Substitutions in a minibinder against a winged helix-turn-helix regulator

The target is a winged helix-turn-helix transcriptional regulator from Actinomycetota, or possibly one domain of it. The site is mostly helical, with aliphatic and aromatic side chains interspersed with charged ones.

Target sequence: MSRAVGTTLTALEDSTRRGVVEALAERRMSAGELASQLDVTPAFLTRHLRVLRDARIVRASLDAGDQRRHVYELRPEPLHELRDWADDVAAFWRRQLAGFADHVETSSTSRSDRRVRGGRSARR

The starting binder, 69 residues in three helices: GPEYEAHVNEFVGLQKQIIDVDKKDSDGDDKKTLKVAKLANKSLKLMKKMRKKFPERGEELAKMFAPKN

Predicted starting complex, target first:
């Protein structure tokens, strides 16, 4: 697992931070808009937004009309990297579980996947 | 034992859930990626817990990691 994916996973450990990312996947939002959508206070989000920004999952810019209002948006790269890693994990476990499923079927209904007549019964 | 085997079964179950989310994923769906992140974080926490509770099983647990640790 790459360091970048590990950083992203750690940042997304918290359900509030996952909620922030989900909301920003739809559109850019201020901290106030995020707080309203997630039903929390903006003060509660302050630490979470800092964690997401430090992990480079989100970026903030000042609103053109209000320089004290930050607008947040997703950076796409960390989620793409996480997706690629998840594909690798799924491929690995598909292979592992396919071998296990074959073994269980031959072990539970027949002690032999060899084609021996008169031996232990094959599957039905 | 029973506690160790229960944790291993839970870990394998989480991997099956990741596979299931991946099968249903439309390409580039951030929501599905976040579901995988949640399951992956649960898996990593469980692995860390098993390594602490069963230090004698370290080599076996290391083999359960994704292809590149």
């Amino acid at each position: 697992m790459s360091r970048a994916v590990g950083t992203t996973l750690t940042a997304l450990e918290d359900s509030t931070r996952r909620g922030v990312v989900e909301a920003l996947a739809e559109r850019r939002m201020s901290a106030g808009e995020l707080a309203s959508q997630l039903d929390v206070t903006p003060a509660f989000l302050t630490r979470h937004l800092r964690v997401l920004r430090d992990a480079r999952i989100v970026r903030a810019s000042l609103d053109a009309g209000d320089q004290r209002r930050h607008v947040y948006e997703l950076r796409p790269e960390p989620l793409h990297e996480l997706r690629d890693w998840a594909d690798d994990v799924a491929a690995f476990w598909r292979r592992q579980l396919a071998g296990f499923a074959d073994h269980v079927e031959t072990s539970s209904t027949s002690r032999s996947d060899r084609r021996v007549r008169g031996g232990r019964s094959a599957r039905r | 034992g029973p506690e160790y085997e229960a944790h291993v079964n839970e870990f394998v179950g989480l991997q099956k859930q990741i596979i299931d989310v991946d099968k249903k994923d439309s390409d580039g769906d951030d929501k599905k990626t976040l579901k995988v992140a949640k399951l992956a974080n649960k898996s990593l926490k469980l692995m860390k817990k098993m390594r602490k509770k069963f230090p004698e099983r370290g080599e076996e647990l290391a083999k359960m990691f994704a292809p590149k640790n």

Binder helix 1 lies against target A90, W93, R94 and L97. Helix 2 spans two stretches of the target, L9 to A25 and L79 to A86, and helix 3 reaches target F92. Every structure and binding outcome here comes from computation, and none from experiment. Each round is compared with the baseline, meaning the best design so far.

1. D22V/K38E/N69Q is made in the starting design. Binder D22 touches target A90 and pairs with R94 but sits near acidic D87, binder K38 lies against the like-charged target R18, and binder N69 has no stable contact. According to the prediction, the variant binds better than the baseline, and all three substitutions are carried forward. Binder V22 rests on target A86, D87 and A90, binder E38 stays against target R18, and binder Q69 grazes target M1. Relief of charge repulsion is a plausible reason, though no substitution is tested alone.

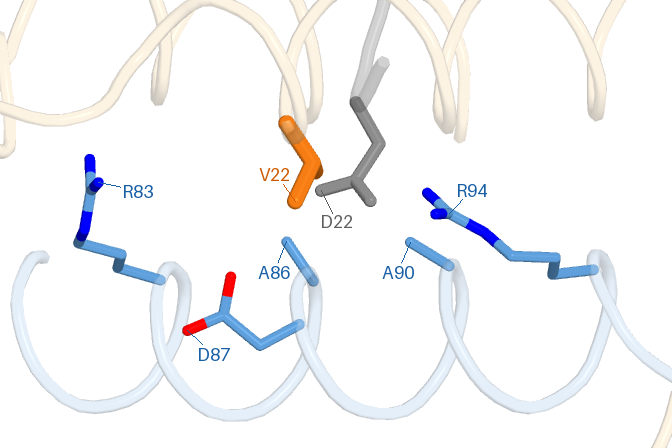
D22V near target A86, D87, A90 and R94, with the old side chain gray, the new one orange and target residues blue. Each close-up shows one of several predicted models, with close polar atoms joined by dashes; the text counts only contacts that most of the models share.

2. T33I replaces a helix 2 threonine that rests on target L82. In this variant, predicted recognition of the target is about equal to that of the baseline, so T33 stays. The isoleucine reaches target R83 as well as L82, but the extra contact apparently adds little.

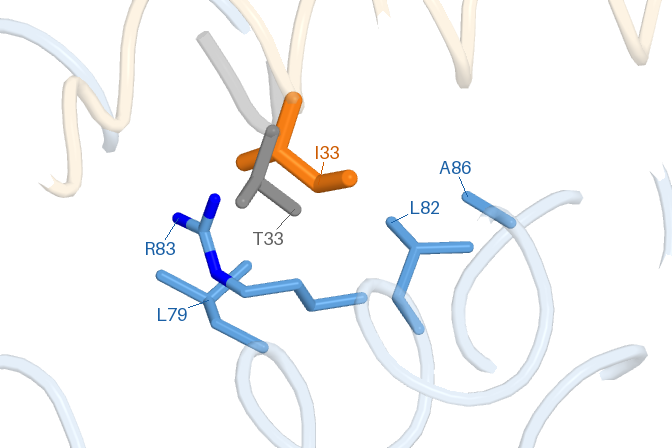
T33I with target L79, L82, R83 and A86.

3. Q15E alters a helix 1 glutamine lying against target W93. Set against the baseline, its computed binding is far inferior. The complex cannot be modelled with confidence, so there are no new contacts to read. Glutamate has nearly the shape of glutamine, which suggests that the cost lies in putting a charge beside the tryptophan ring.

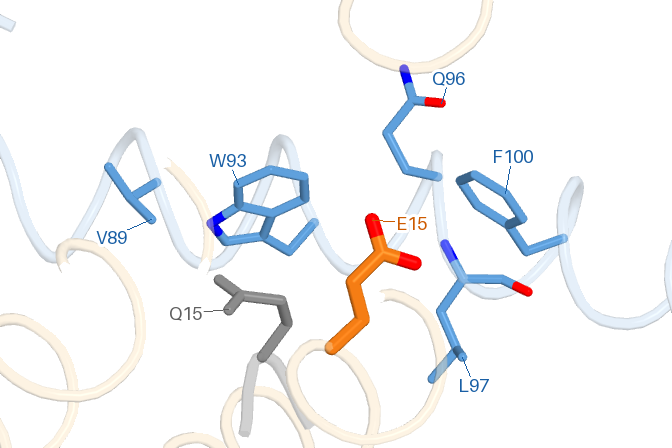
Q15E with target V89, W93, Q96 and L97.

4. N41L replaces a helix 2 asparagine that touches target L9 and E13 and hydrogen-bonds to the L9 backbone. The substitution is predicted to make the binder looser than the baseline. Leucine keeps only the E13 contact, while binder L34 loses target R18 and binder A37 loses target L12. The hydrogen bond, which a leucine side chain cannot make, probably helps seat this helix.

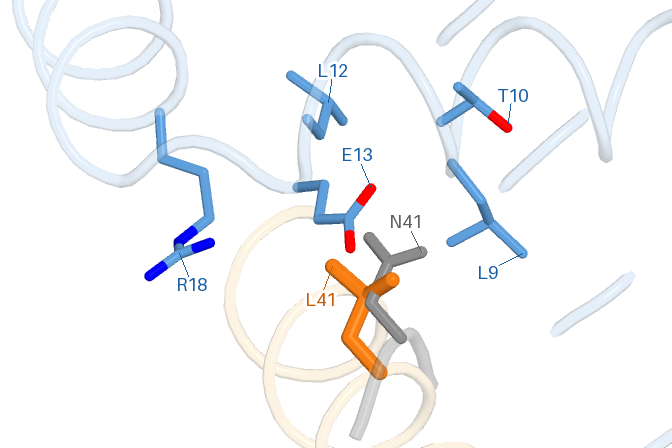
N41L beside target L9, L12, E13 and R18.

5. Q15M/A37V changes the glutamine on target W93 and a helix 2 alanine on target L12. Compared with the baseline, the pair produces much looser modelled binding. Binder M15 keeps W93, now joined by binder F65, and V37 touches target L9, L12 and L82. However, binder L34 loses L12, and binder A40 and N41 no longer nestle against L9. The branched valine may prop helix 2 away, although the methionine could also contribute.

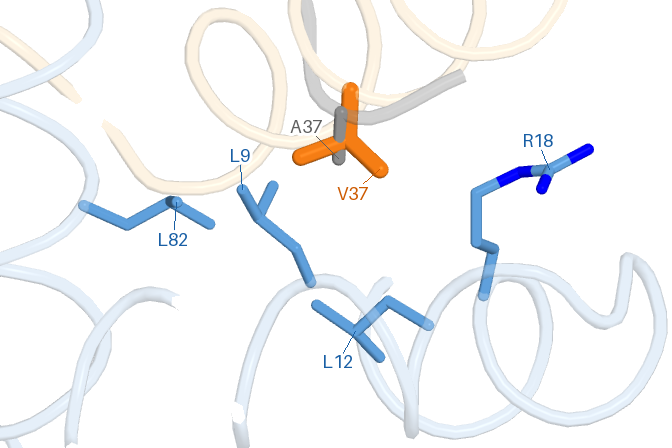
A37V among target L9, L12, R18 and L82.

6. K23D/D25I changes a helix 1 lysine that grazes target R94 and a loop aspartate with no stable contact. The prediction has this variant binding better, and it becomes the baseline. Binder D23 forms a salt bridge with target R94 and binder I25 lies along target R83, while binder V22 and L34 let go of target D87 and R18, respectively. An arginine offers both a charged tip and an aliphatic stem, and the pair seems to use one of each, in unknown shares.

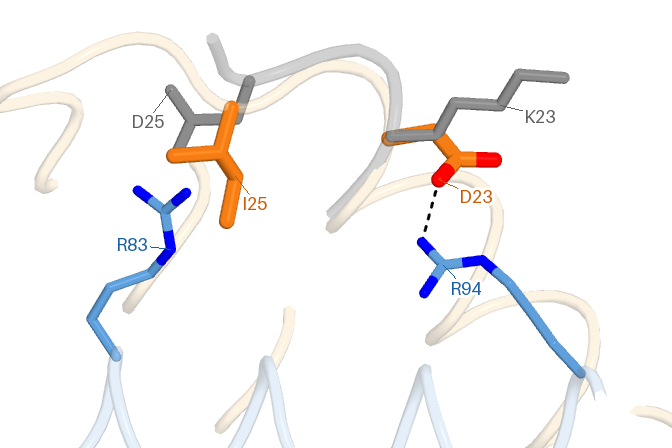
K23D/D25I with target R83 and R94.

7. P67Y replaces a helix 3 proline resting on target F92. Modelled recognition of the target is essentially that of the baseline, and P67 is retained. The tyrosine spreads over target W85, V89 and F92, and the contacts do not explain why that wider coverage brings no gain.

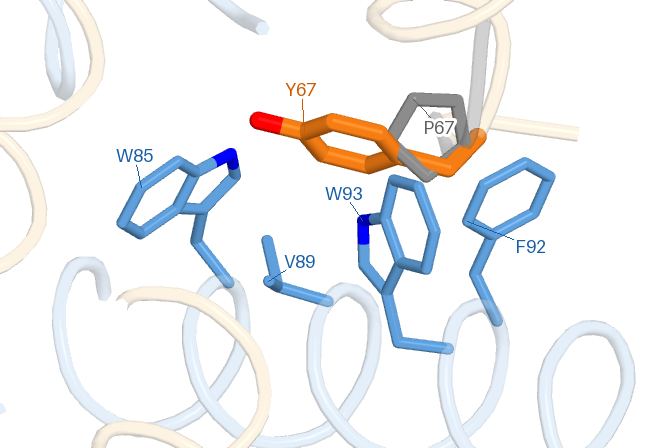
P67Y with target W85, V89, F92 and W93.

8. D23E/A37W/M64F alters the aspartate paired with target R94, the alanine on target L12, and a helix 3 methionine that brushes target F92 and W93. Against the baseline, predicted binding proves far inferior. Binder E23 keeps the salt bridge, W37 still meets target L12, and F64 reaches target W93, Q96 and F100. But the binder shifts, parting its K31 from target E22 and its L34 from target L12. Crowding by the new tryptophan is a reasonable suspect, though it is not isolated.

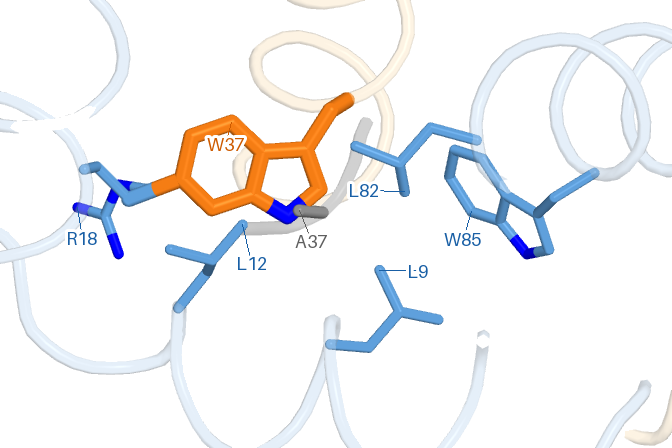
A37W among target L9, L12, L82 and W85.

9. I19R/A40D replaces a helix 1 isoleucine set against target A90, W93 and R94, and a helix 2 alanine against target L9 and W85. The pair is expected to make a much looser binder than the baseline. No reliable arrangement of the complex emerges. Both substitutions put charge into largely nonpolar contacts, and the arginine would also face target R94, so either could be responsible.

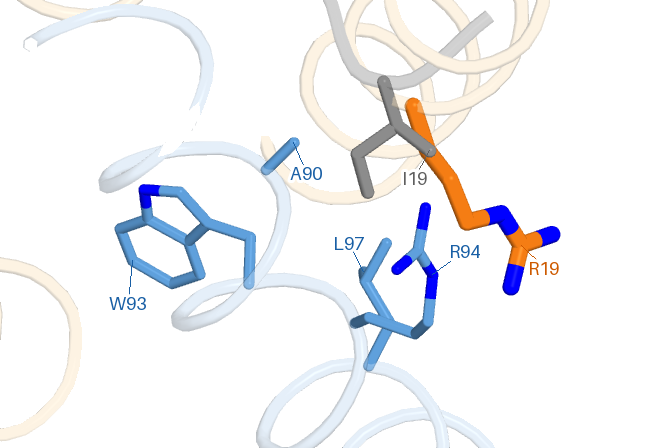
I19R with target A90, W93, R94 and L97.

10. F11R replaces a helix 1 phenylalanine lying on target W93. Compared with the baseline, it produces looser binding in the prediction. The arginine finds no lasting partner and the binder moves, bringing its I18 onto W93 and forming backbone hydrogen bonds from its S26 and M64 to target R83 and Q96, respectively. These apparently do not make up for the lost aromatic contact.

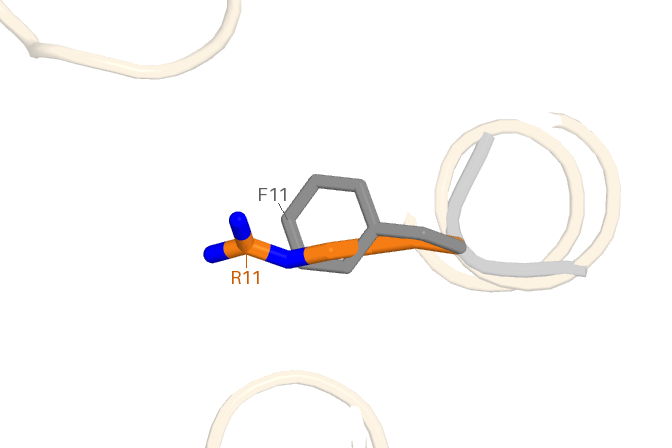
F11R, with the old binder superimposed on the new pose.

11. I19M/I25T changes the isoleucine on target A90, W93 and R94 and the loop isoleucine on target R83. According to the prediction, the variant binds worse than the baseline. Binder M19 adds target L97, binder K45 pairs with target E13, and binder L34 regains target R18. Yet T25 only skims R83, and binder D30 and T33 lose target L79 and R83, respectively. Weaker packing around the loop may outweigh the gains, or the more flexible methionine may carry its own cost.

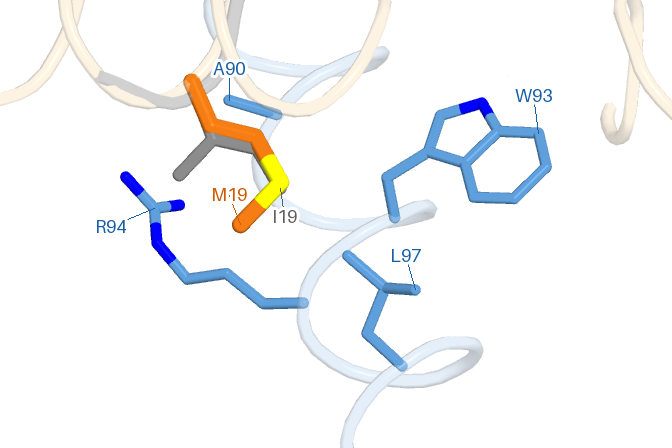
I19M with target A90, W93, R94 and L97.

12. L34T/A37V changes two helix 2 residues that share target L12, the leucine also touching target V21 and E22. Computed recognition is much poorer than in the baseline. Binder T34 hydrogen-bonds to E22 but gives up L12, and the salt bridge from binder K31 moves from target E22 to E26. As in round 5, V37 meets target L9, L12 and L82 while binder A40 loses L9. That repetition hints at crowding by valine, though losing the leucine may matter too.

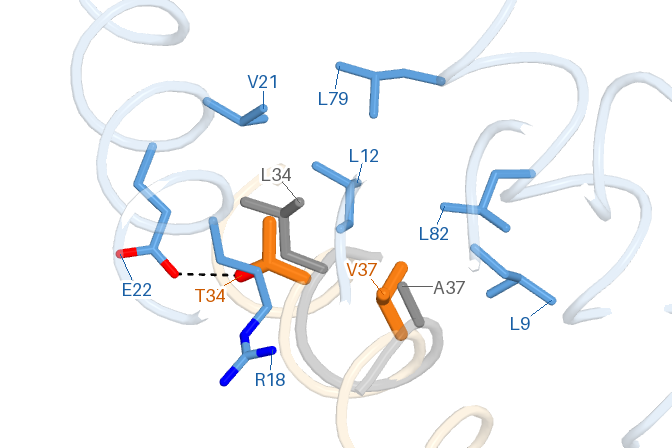
L34T/A37V with target L9, L12, V21, E22 and L82.

13. F11M/I19D alters two helix 1 residues on target W93, the isoleucine also touching target A90 and R94. Set beside the baseline, the variant shows far inferior modelled binding. Binder M11 keeps W93, whereas D19 pairs with R94 and leaves A90 and W93. Binder P67 also loses target F92. The new salt bridge seems a poor exchange for nonpolar packing, although F11M may share the blame.

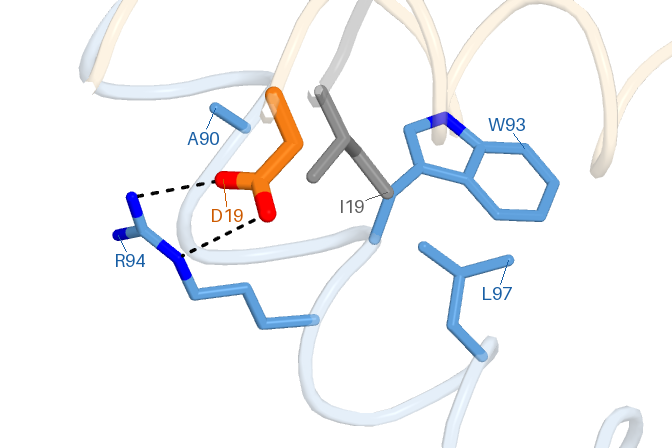
I19D with target A90, W93, R94 and L97.

14. I19E/K63Y replaces the same isoleucine and a helix 3 lysine that brushes target F92. The pair is predicted to make the binder looser than the baseline. The binder shifts, its Y63 finds no stable contact, and its E19 bridges to target R94 without covering A90 or W93. The likeness to round 13 suggests that position 19 serves better as a hydrophobic contact than as a partner for the arginine's charge.

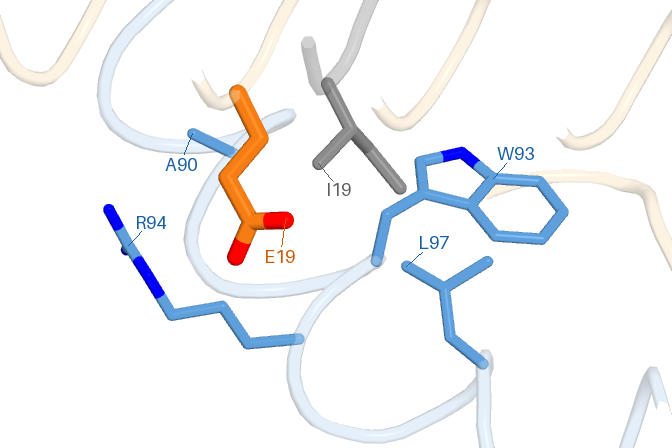
I19E with target A90, W93, R94 and L97.

15. V22A/A40T/L44V changes the valine on target A86 and A90, the alanine on target L9 and W85, and a helix 2 leucine that grazes L9. Together they produce much looser computed binding than the baseline. Binder A22 hardly reaches its partners, T40 keeps only W85, and V44 has no lasting contact. The binder also moves, taking its A37 off target L12. A general loss of nonpolar fit is the likely cause, with no single substitution identifiable.

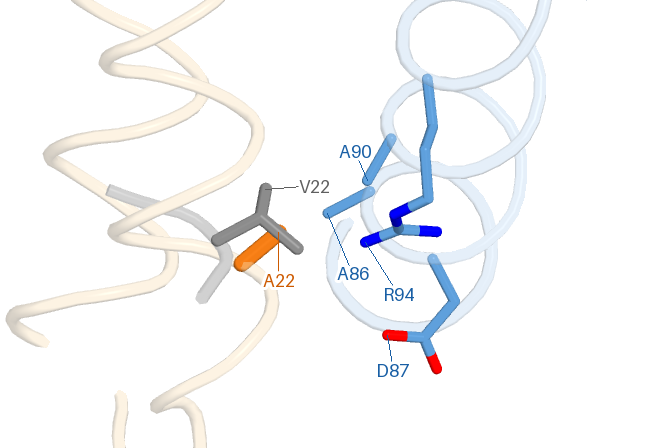
V22A near target A86, D87, A90 and R94.

16. I18K replaces a helix 1 isoleucine in light contact with target V89. The prediction has it binding worse than the baseline. The lysine touches V89 just as lightly and binder F65 gains target W93, so the contacts do not explain the result. The isoleucine might support the binder's own packing.

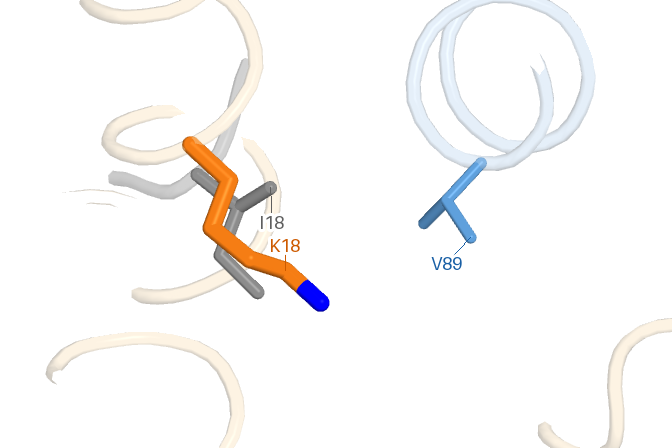
I18K beside target V89.

17. K68Y replaces a helix 3 lysine that skims target W85 and V89. Predicted recognition is improved over the baseline, and the substitution is carried forward. The tyrosine settles on both residues, binder A66 meets target F92, and binder P67 makes a backbone hydrogen bond to target W85. Farther off, binder L34 regains target R18 and binder T33 loses target R83. An aromatic ring probably suits this nonpolar patch better than a charged chain, and may steady the end of the helix.

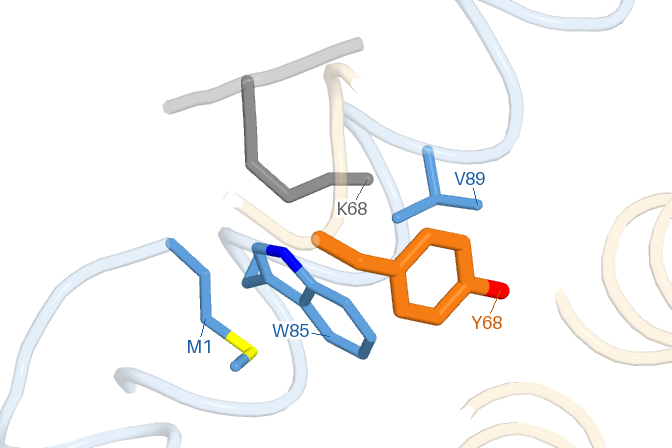
K68Y with target M1, W85 and V89, the old binder superimposed on the new pose.

18. Y4F/K63N/Y68F changes a helix 1 tyrosine with no stable target contact, the lysine brushing target F92, and the tyrosine on target W85 and V89. Set against the baseline, its computed binding is practically indistinguishable, and the baseline stands. Each new residue behaves much like its predecessor, and binder I18 draws closer to V89. This suggests that the ring at position 68 matters more than its hydroxyl.

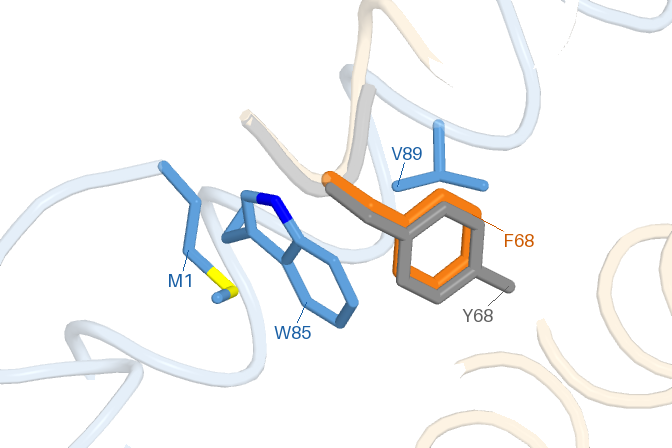
Y68F with target M1, W85 and V89.

The best design overall is that of round 17, carrying D22V/K23D/D25I/K38E/K68Y/N69Q. Its interface is modelled with confidence, and it is predicted to bind far better than the starting design.

Final sequence: GPEYEAHVNEFVGLQKQIIDVVDKISDGDDKKTLKVAELANKSLKLMKKMRKKFPERGEELAKMFAPYQ

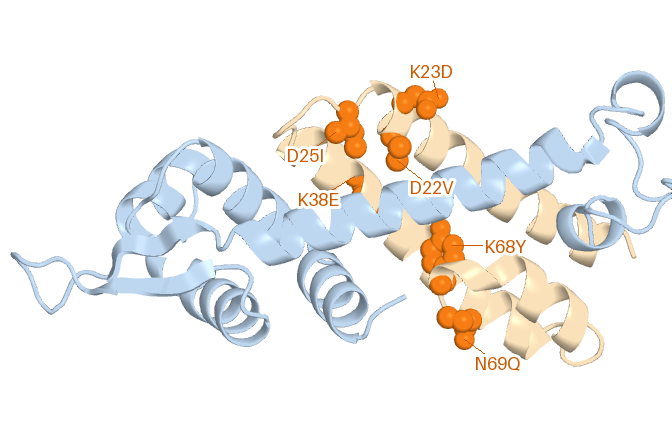
The whole final complex, with the target pale blue, the binder pale orange and the side chains that differ from the start as orange spheres.

For this target, the predictions favor an uncharged, closely fitted center. On binder helix 1, that means an aromatic F11 and a neutral Q15 against target W93, with a hydrophobic I19 across target A90, W93 and R94. On helix 2, they favor L34 against target L12 and V21, small alanines at 37 and 40, and N41 for its hydrogen bond to the target L9 backbone. On helix 3, they favor an aromatic ring at 68 over target W85 and V89.

Around that center, the preferred designs have valine at 22 over target A86 and A90, isoleucine at 25 along target R83, and acidic residues at 23 and 38 facing target R94 and R18. These preferences, like those at binder positions 19, 34, 37 and 40, rest on combined substitutions and are less certain individually.

The predictions argue against charge at binder positions 11, 15 and 18, and probably 19, against extra bulk at 37 and 40, and against like charges facing each other across the interface. Extra contact alone is not enough, since larger side chains at 33 and 67 touch more of the target with no predicted gain.